Scientist: The target is the bacterial plasmid maintenance system killer protein, with this sequence: MIQSFRSKETAKIFEGRFSRKFPRDIQQRALNKLRLIASVTQLETLKVPPSNHLEALRGDRTGQHSIRINQQWRICFIWKDGNAHDAEIIDYH

The starting binder is an antibody Fv: VH: EVQLVQSGAEVKKPGASVKVSCKASGYIFTYYQMHWVRQAPGQGLEWIGGIVTAYNVPYYRRKFQGRVTMTADTSTSTVYMELSSLRSEDTAVYYCARLHEDEDTLIEFFDYWGQGTLVTVSS VL: DVQVTQSPSSLSASVGDRVTITCRSSQSLLSSNGGNFLSWYLHKPGKAPQLLIYDASKRASGVPDRFSGSGSGTDFTLTISSLQPEDFATYYCLQNLFQQWTFGQGTKVEIK

The two are predicted to dock like this:
């Protein structure tokens, strides 16, 4: 489950609503990836498919993980007790 | 060798349900989505929906929402599509297709297809 | 919803002819990171569809060199440089950048 979102715009995407803050062409992929995060109880499951590029983040985001929407955009989140917290769509280029 | 083998032809009456299977082999089943596409007689190809096999998370074309159910069984590498409340216009050949995702561009396309399953809905 | 329109609906050609088929999308299929979410398929009666081209222009493995794709954004073309007897089929484009995923209506290529 996703227990919280770090941004209102990410929450709008998860609700199936259009966001003016993100490119139109990534929003369905972002929703699909958020649904995958919401569906799992084990972080390891998100290693599949490999294109997710599940990654433990470093530096300012130590304690967070990410999966890729595409080469530029990611979803970052904190994994705790089988749930995602503070999920956020991030421009990562 | 990648293979997608579908269940045999079905004849159904209007109002019934049909469940078509698609058994995958020759690749890592959970690494790819499986989609369903149909062709009614004299018509073009029509996308029905797909399923993220590793998660058992489906998504459906709006037209079929409420009548279609897709499931994945990772233990048998098999995807199922069930279509309920059948109508005569549901008569079609139903194909499963593997969705490939390019690791760099994330472009998606159907690279392998099942042989097709004829579903006939008649009174 | 995104509309994808193929042209022509059918054509007749001789072996050796150059054939072109167009696919036009109501919205750009070029993603913000590059790449066109447009693929081409060949379908013969009684057989499964077969991938020919993905990313608008990239040939799938095992597809002969006579098949080529071009275009970007909204306008795309499939070209068969020298039509062979086995190329008698119906050809479909698919857009899958936006839900609902949409096939073109198809182009039937008949050998004279």
């Amino acid at each position: 489950m996703i227990q919280s979102f770090r941004s209102k715009e990410t929450a709008k995407i998860f609700e199936g609503r259009f966001s003016r803050k993100f490119p139109r062409d990534i929003q369905q992929r972002a929703l699909n990836k958020l649904r995958l995060i919401a569906s799992v109880t084990q972080l390891e499951t998100l290693k599949v498919p490999p294109s997710n590029h599940l990654e433990a983040l470093r530096g300012d985001r130590t304690g967070q993980h990410s999966i890729r929407i595409n080469q530029q955009w990611r979803i970052c989140f904190i994994w705790k007790d089988g749930n995602a917290h503070d999920a956020e769509i991030i421009d990562y280029h | 060798e990648v293979q997608l083998v579908q269940s045999g032809a079905e004849v159904k009456k209007p109002g019934a349900s049909v469940k078509v299977s698609c058994k995958a082999s020759g690749y890592i089943f959970t690494y790819y989505q499986m989609h369903w596409v149909r062709q009614a007689p004299g018509q073009g190809l029509e996308w029905i929906g797909g399923i993220v096999t590793a998660y058992n998370v489906p998504y459906y074309r709006r037209k079929f929402q409420g009548r279609v159910t897709m499931t994945a069984d990772t233990s048998t590498s098999t995807v199922y599509m069930e279509l309920s409340s059948l109508r005569s216009e549901d008569t079609a050949v139903y194909y499963c297709a593997r969705l490939h995702e390019d690791e760099d561009t994330l472009i998606e396309f159907f690279d392998y297809w099942g042989q097709g399953t004829l579903v006939t809905v008649s009174s | 919803d995104v509309q994808v329109t193929q042209s022509p609906s059918s054509l007749s050609a001789s072996v050796g002819d150059r054939v072109t088929i167009t696919c036009r999308s109501s919205q750009s299929l070029l993603s913000s990171n590059g790449g066109n979410f447009l693929s081409w398929y060949l379908h013969k009666p009684g057989k499964a569809p077969q991938l020919l081209i993905y990313d608008a222009s990239k040939r799938a493995s095992g597809v002969p060199d006579r098949f080529s794709g071009s275009g970007s954004g909204t306008d795309f073309t499939l070209t068969i440089s020298s039509l062979q007897p086995e190329d008698f089929a119906t050809y479909y484009c698919l857009q899958n950048l936006f839900q609902q995923w949409t096939f073109g209506q198809g182009t039937k290529v008949e050998i004279k």

How does it sit on the target?

Colleague: The structures and the direction of each binding change are computed predictions, unconfirmed by measurement. Numbering runs sequentially along each chain, with binder residues marked HC for heavy chain or LC for light chain.

HC Val52, Tyr55 and Val57 gather around target Leu36, while HC Tyr31 lies against target Val48 and Pro50. HC Glu101 and Glu108 form salt bridges with target Arg29. The LC loops meet target Arg24, Asp25, Gln28 and Asn70.

Scientist: With that as the parent sequence, what does HC Tyr55Phe/LC Asn33Ser do?

Colleague: Predicted affinity decreases sharply. In the parent, HC Tyr55 nestles among target Leu36, Val40, Thr45, Leu46 and Val48, hydrogen bonding to Asn52 and the backbone of Thr45 and Val48. LC Asn33 rests against target Asn70. The variant cannot be placed reliably. Losing the tyrosine hydroxyl is a plausible cause, though this design does not separate the edits.

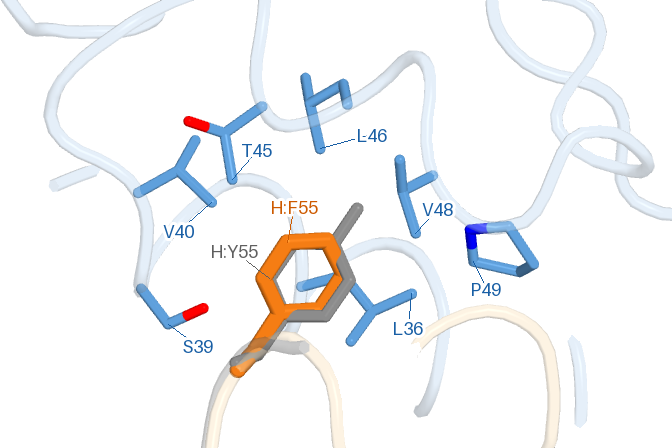
HC Tyr55Phe is shown near target Leu36, Val40, Thr45 and Val48, with the old side chain gray, the new one orange and target residues blue. Each close-up shows one of several predicted models, with close polar atoms joined by dashes; the discussion ignores those that don't recur across predictions.

Scientist: What about LC Gly35Tyr?

Colleague: It ranks better and becomes the parent sequence. The glycine, in CDR-L1, has no lasting contact with the target, whereas tyrosine just reaches target Gln71. The ring may extend the interface a little, but so light a touch does not fully explain the gain.

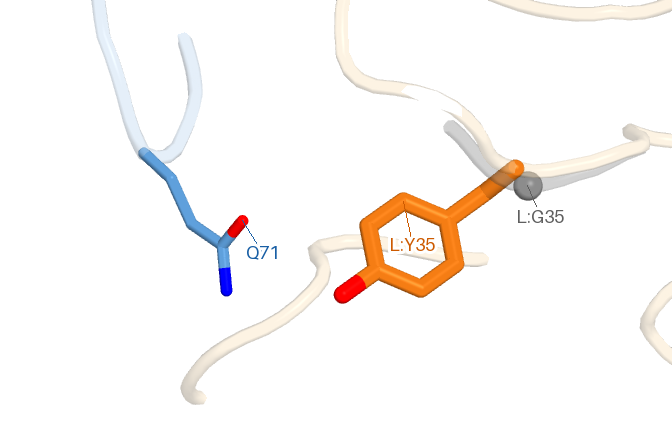
LC Gly35Tyr is shown beside target Gln71.

Scientist: How does LC Ser31Tyr/LC Phe98Met fare?

Colleague: It ranks far worse. LC Ser31 only grazes target Asp25, while tyrosine presses against it and hydrogen bonds to target Asn70. In CDR-L3, however, methionine gives up the phenylalanine's contacts with target Arg24 and Asp25. LC Ser32 also loses its packing against target Pro23, as does LC Leu97 against target Asp25. These losses seem to outweigh the new bond, and either edit could be responsible.

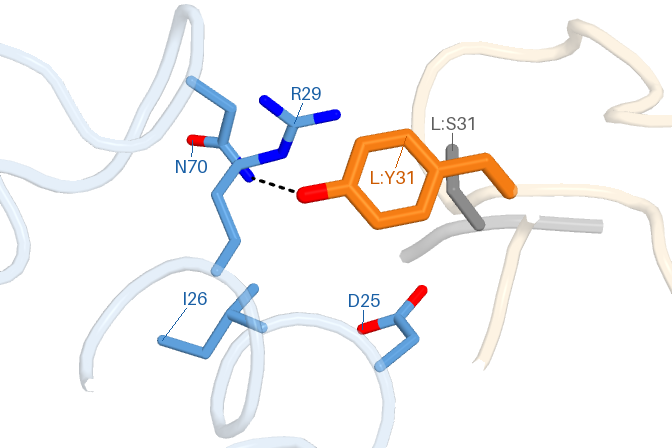
LC Ser31Tyr is shown with target Asp25, Ile26, Arg29 and Asn70.

Scientist: And HC Leu106Gly/LC Gly34Asp?

Colleague: Predicted affinity is about the same, so the parent sequence stays. HC Leu106, in CDR-H3, lies against target Arg29 and Asn70, and glycine keeps only a faint touch on Arg29. LC position 34 makes no steady contact either way. The leucine apparently contributes little.

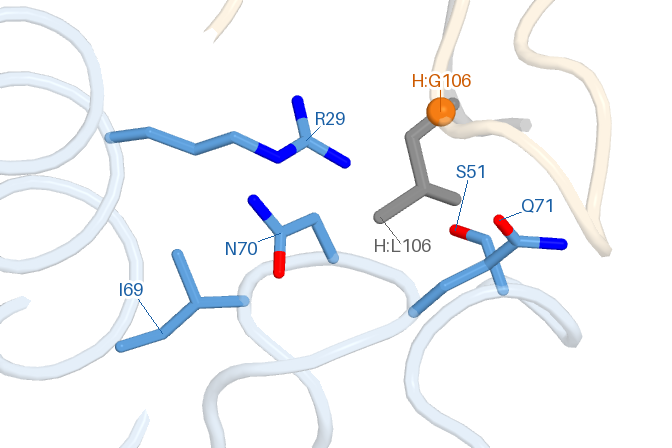
HC Leu106Gly is shown with target Arg29, Ser51, Asn70 and Gln71.

Scientist: What happens with HC Tyr55Ile alone?

Colleague: There is a large decrease in predicted affinity, and no dependable binding arrangement emerges. Isoleucine is hydrophobic, but it lacks the tyrosine's reach and cannot replace its bonds to the backbone of target Thr45 and Val48. Hydrophobicity alone seems insufficient here.

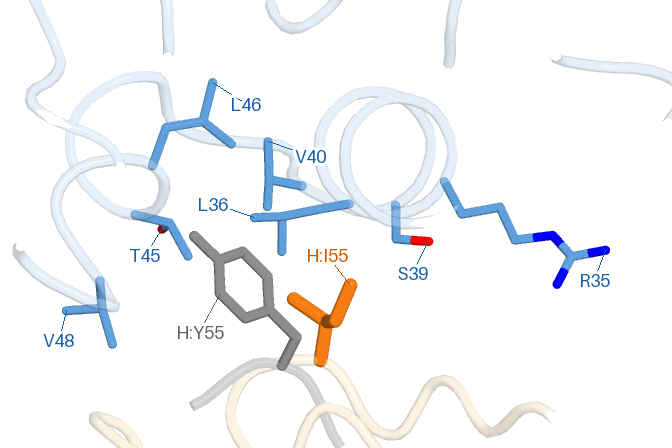
HC Tyr55Ile is shown among target Leu36, Val40, Thr45, Leu46 and Val48.

Scientist: What about HC Tyr55Arg/LC Phe98Thr?

Colleague: That design ranks far worse, and its position on the target is too uncertain to assign contacts. Arginine would bring charge into the largely nonpolar patch around target Leu36, while threonine removes the ring that covers target Arg24 and Asp25. Both edits may hurt.

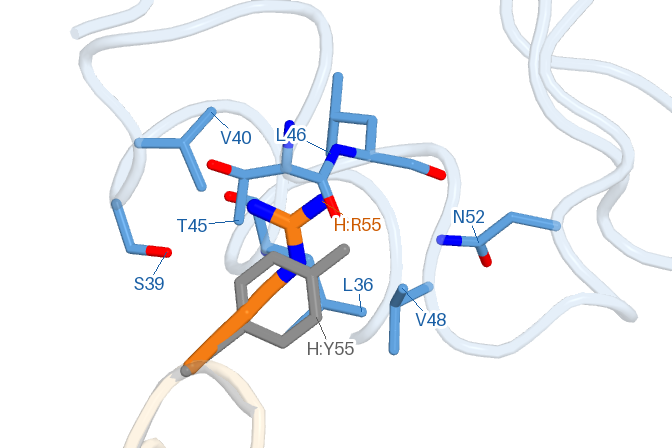
HC Tyr55Arg is overlaid on the parent's pose, near target Leu36, Thr45, Val48 and Asn52.

Scientist: How does HC Glu103Ser/HC Leu106Phe do?

Colleague: Predicted affinity increases, and both edits join the parent sequence. Serine keeps the backbone hydrogen bond from HC position 103 to target His53 and adds contact with target Ser51. Phenylalanine retains the leucine's partners, target Arg29 and Asn70, and also reaches Ser51, Arg68, Ile69 and Gln71. LC Asn33 gains hydrogen bonds to target Asn70 and Gln72. The broad ring plausibly fills space that leucine leaves open, but neither edit can take the credit alone.

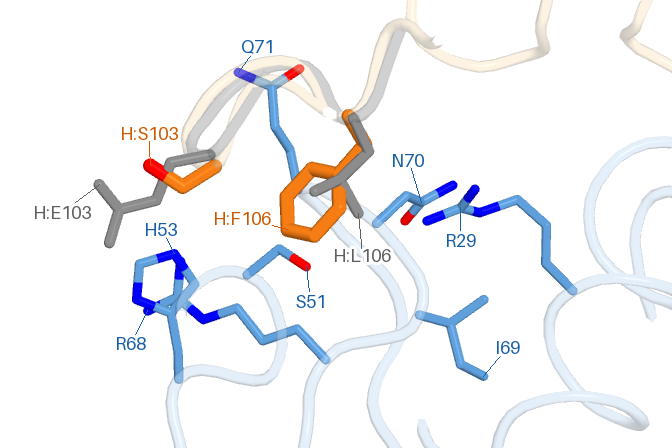
HC Glu103Ser/HC Leu106Phe is shown with target Arg29, Ser51, His53 and Arg68 through Gln71.

Scientist: What does LC Asn33Asp do?

Colleague: The ranking holds steady, and the edit is not kept. The asparagine's hydrogen bonds to target Asn70 and Gln72 give way to packing against Asn70 and a bond to the Gln71 backbone. It looks like an even trade.

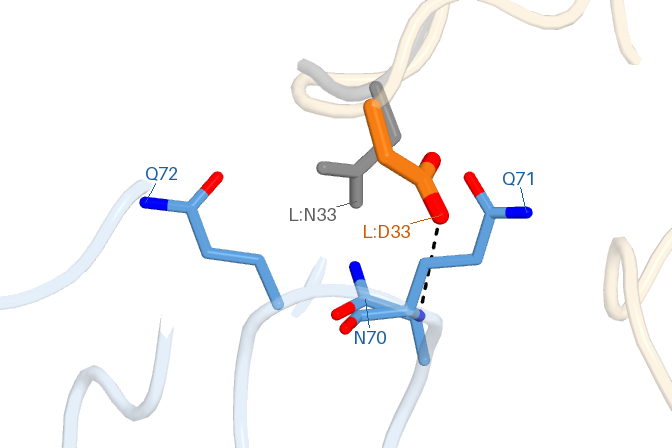
LC Asn33Asp is shown beside target Asn70, Gln71 and Gln72.

Scientist: And HC Asp104Thr?

Colleague: Predicted affinity hardly moves, so aspartate stays. Both residues bond to target Gln71 through their own backbone, which probably explains why the side chain can change.

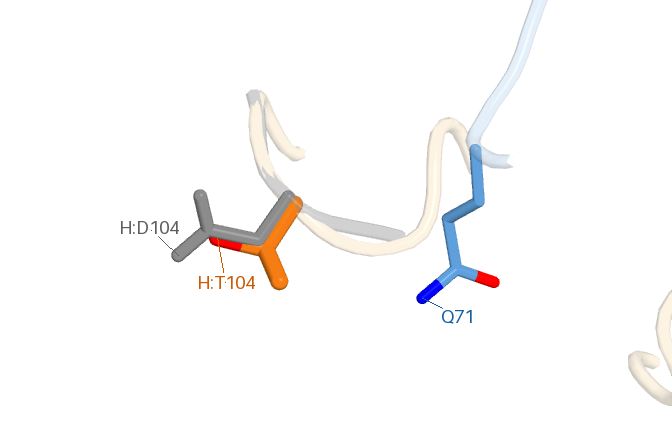
HC Asp104Thr is shown next to target Gln71.

Scientist: What comes of HC Phe109Trp/LC Asn33Asp?

Colleague: It ranks level with the parent sequence and is set aside. Neither ring at HC position 109 steadily engages the target. LC Asp33 touches target Asn70 but loses the asparagine's hydrogen bonds and sits near the similarly charged target Asp25. LC Gln99 gains contact with target Arg29 and a bond to Asn32, while HC Phe106 leaves Arg29. These shifts may cancel.

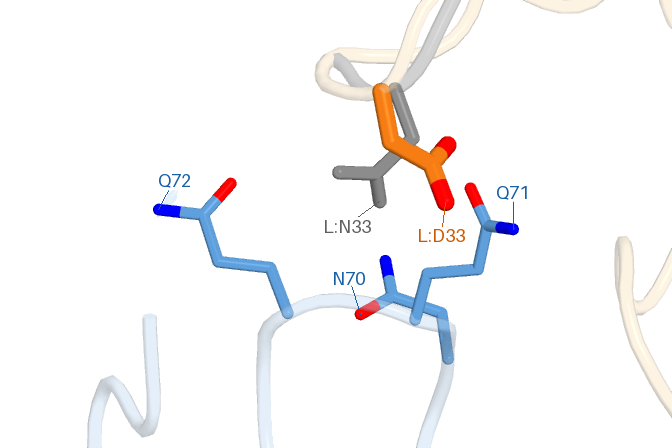
The LC Asn33Asp edit of this pair is shown with target Asn70, Gln71 and Gln72.

Scientist: And HC Val52Phe/LC Asn33Asp?

Colleague: This pair ranks better and is carried forward. In CDR-H2, phenylalanine keeps the valine's contact with target Leu36 and extends to Asn32, a turn away on the same helix. LC Asp33 meets target Asn70 and bonds to the Gln71 backbone, though it is close to Asp25. LC Gln99 picks up target Arg29 as HC Phe106 loses it, and HC Tyr55 loses its bond to target Asn52. Since LC Asn33Asp alone is neutral on the same parent, the gain probably comes from HC Phe52 covering more of the helix.

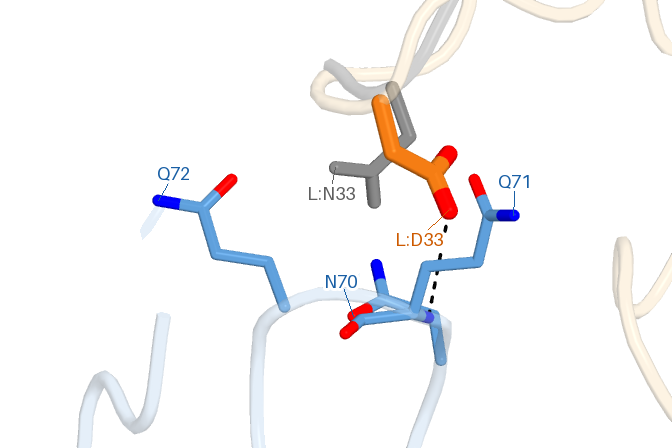
LC Asn33Asp in this design is shown near target Asn70, Gln71 and Gln72.

Scientist: How about HC Tyr31Leu/LC Phe98Tyr?

Colleague: Predicted affinity is essentially unchanged, and neither edit is kept. In CDR-H1, leucine holds target Val48 but loses Pro50, which HC Ser103 now contacts. LC Tyr98 covers target Arg24 and Asp25 as phenylalanine does, suggesting that either ring serves.

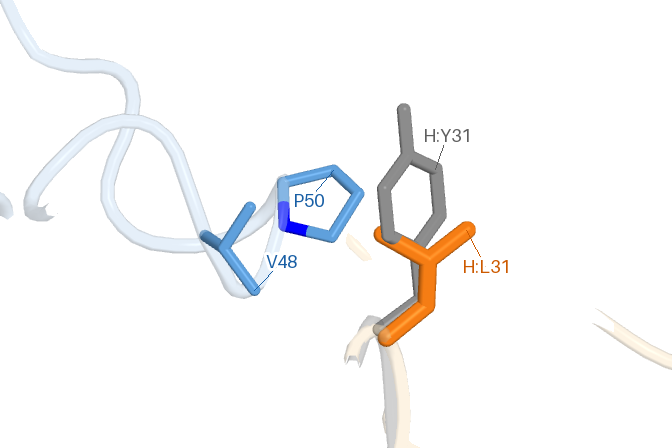
HC Tyr31Leu is shown with target Val48 and Pro50.

Scientist: What does HC Val57Tyr/LC Asp33Thr give?

Colleague: A similar ranking, so the parent sequence stands. Tyrosine adds target Ser39 to the valine's contacts with Arg35 and Leu36. Threonine removes the negative charge near target Asp25, but loses the bond to Gln71 and only skims that loop. Elsewhere, HC Pro58 loses its backbone bond to target Arg35, and LC Ser28 gains one to target Arg24. The gains and losses appear to balance.

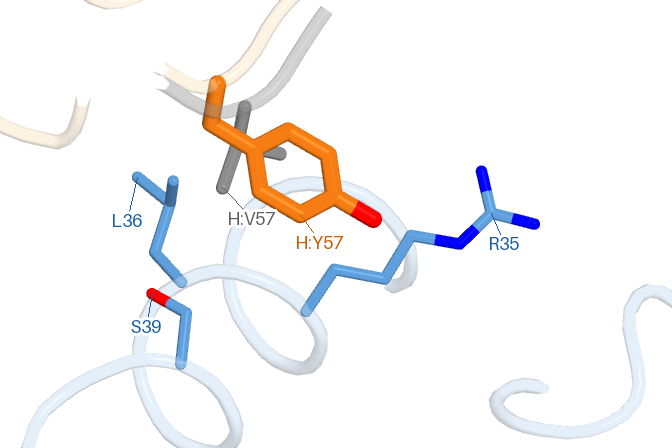
HC Val57Tyr is shown against target Arg35, Leu36 and Ser39.

Scientist: And HC Phe106His/LC Asp33Pro?

Colleague: There is no clear change in predicted affinity, and the pair is dropped. Histidine loses target Ile69 but keeps Ser51, Arg68, Asn70 and Gln71, so a more polar ring seems acceptable. Proline lies against target Asn70 and Gln71, without the aspartate's hydrogen bond or its potentially repulsive charge.

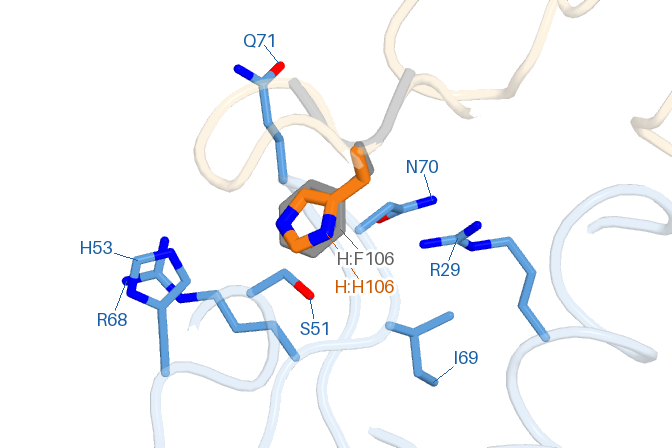
HC Phe106His is shown with target Ser51 and Arg68 through Gln71.

Scientist: What about HC Asp102Gly/HC Ser103Gly?

Colleague: It ranks alongside the parent sequence, which remains in place. HC Asp102 has no stable contact, and its replacement brushes target Ser51. HC Gly103 loses the serine's packing against Ser51 but preserves the backbone bond to target His53. HC Glu101 loses its salt bridge to target Arg29, perhaps offset by LC Phe37 meeting that arginine and HC Tyr55 regaining its bond to target Asn52.

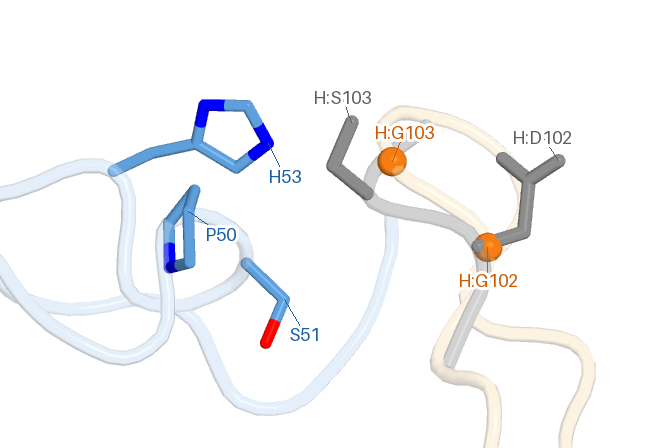
HC Asp102Gly/HC Ser103Gly is shown near target Pro50, Ser51 and His53.

Scientist: How does HC Tyr59Ile/LC Asp33Gly fare?

Colleague: Predicted affinity stays roughly where it is, so neither edit is adopted. HC Tyr59 lightly touches target Asn32 and Arg35, whereas isoleucine sits more closely against Asn32. Glycine sheds the aspartate's charge and hydrogen bond, leaving a slight contact with target Gln71. Added bonds from HC Tyr55 to target Asn52 and from LC Gln99 to target Asn32 may compensate.

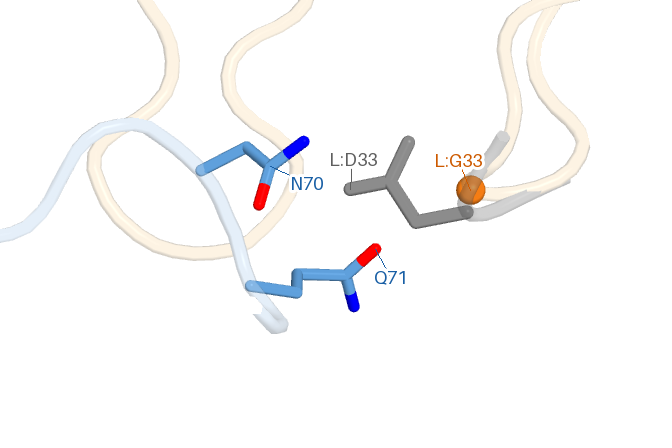
LC Asp33Gly is shown beside target Asn70 and Gln71.

Scientist: Which design ranks best overall?

Colleague: The one carrying HC Val52Phe/HC Glu103Ser/HC Leu106Phe/LC Asn33Asp/LC Gly35Tyr. It ranks far better than the start, and its interface is predicted with confidence. Its sequence is: VH: EVQLVQSGAEVKKPGASVKVSCKASGYIFTYYQMHWVRQAPGQGLEWIGGIFTAYNVPYYRRKFQGRVTMTADTSTSTVYMELSSLRSEDTAVYYCARLHEDSDTFIEFFDYWGQGTLVTVSS VL: DVQVTQSPSSLSASVGDRVTITCRSSQSLLSSDGYNFLSWYLHKPGKAPQLLIYDASKRASGVPDRFSGSGSGTDFTLTISSLQPEDFATYYCLQNLFQQWTFGQGTKVEIK

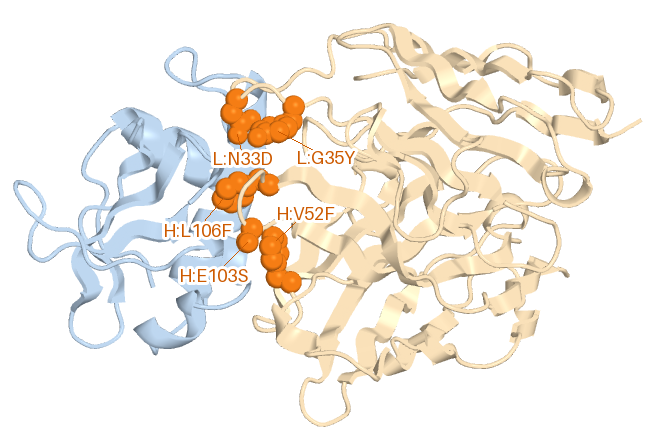
The final complex is shown with the target pale blue, the binder pale orange and the side chains that differ from the start as orange spheres.

Scientist: So what does this target want from a binder?

Colleague: The predictions favor tyrosine at HC 55, with its ring in the patch around target Leu36 and its hydroxyl bonded to the backbone of Thr45 and Val48. They also favor aromatic side chains elsewhere: phenylalanine at HC 52 against target Asn32 and Leu36, tyrosine at LC 35 near target Gln71, and phenylalanine or tyrosine at LC 98 over target Arg24 and Asp25. A ring at HC 106, spanning target Ser51 and the stretch from Arg68 to Gln71, is favored when introduced with HC Ser103.

The best design also retains acidic residues beside target Arg29 and backbone bonds from HC 103 and 104 to target His53 and Gln71. The side chains at HC 102 to 104 appear tolerant of change, as does LC 33, and added bulk at HC 57 or 109 brings no evident benefit in the pairs tried. The predictions argue most directly against replacing HC Tyr55. With less certainty, because those edits come in pairs, they also discourage removing the ring at LC 98 or placing tyrosine at LC 31.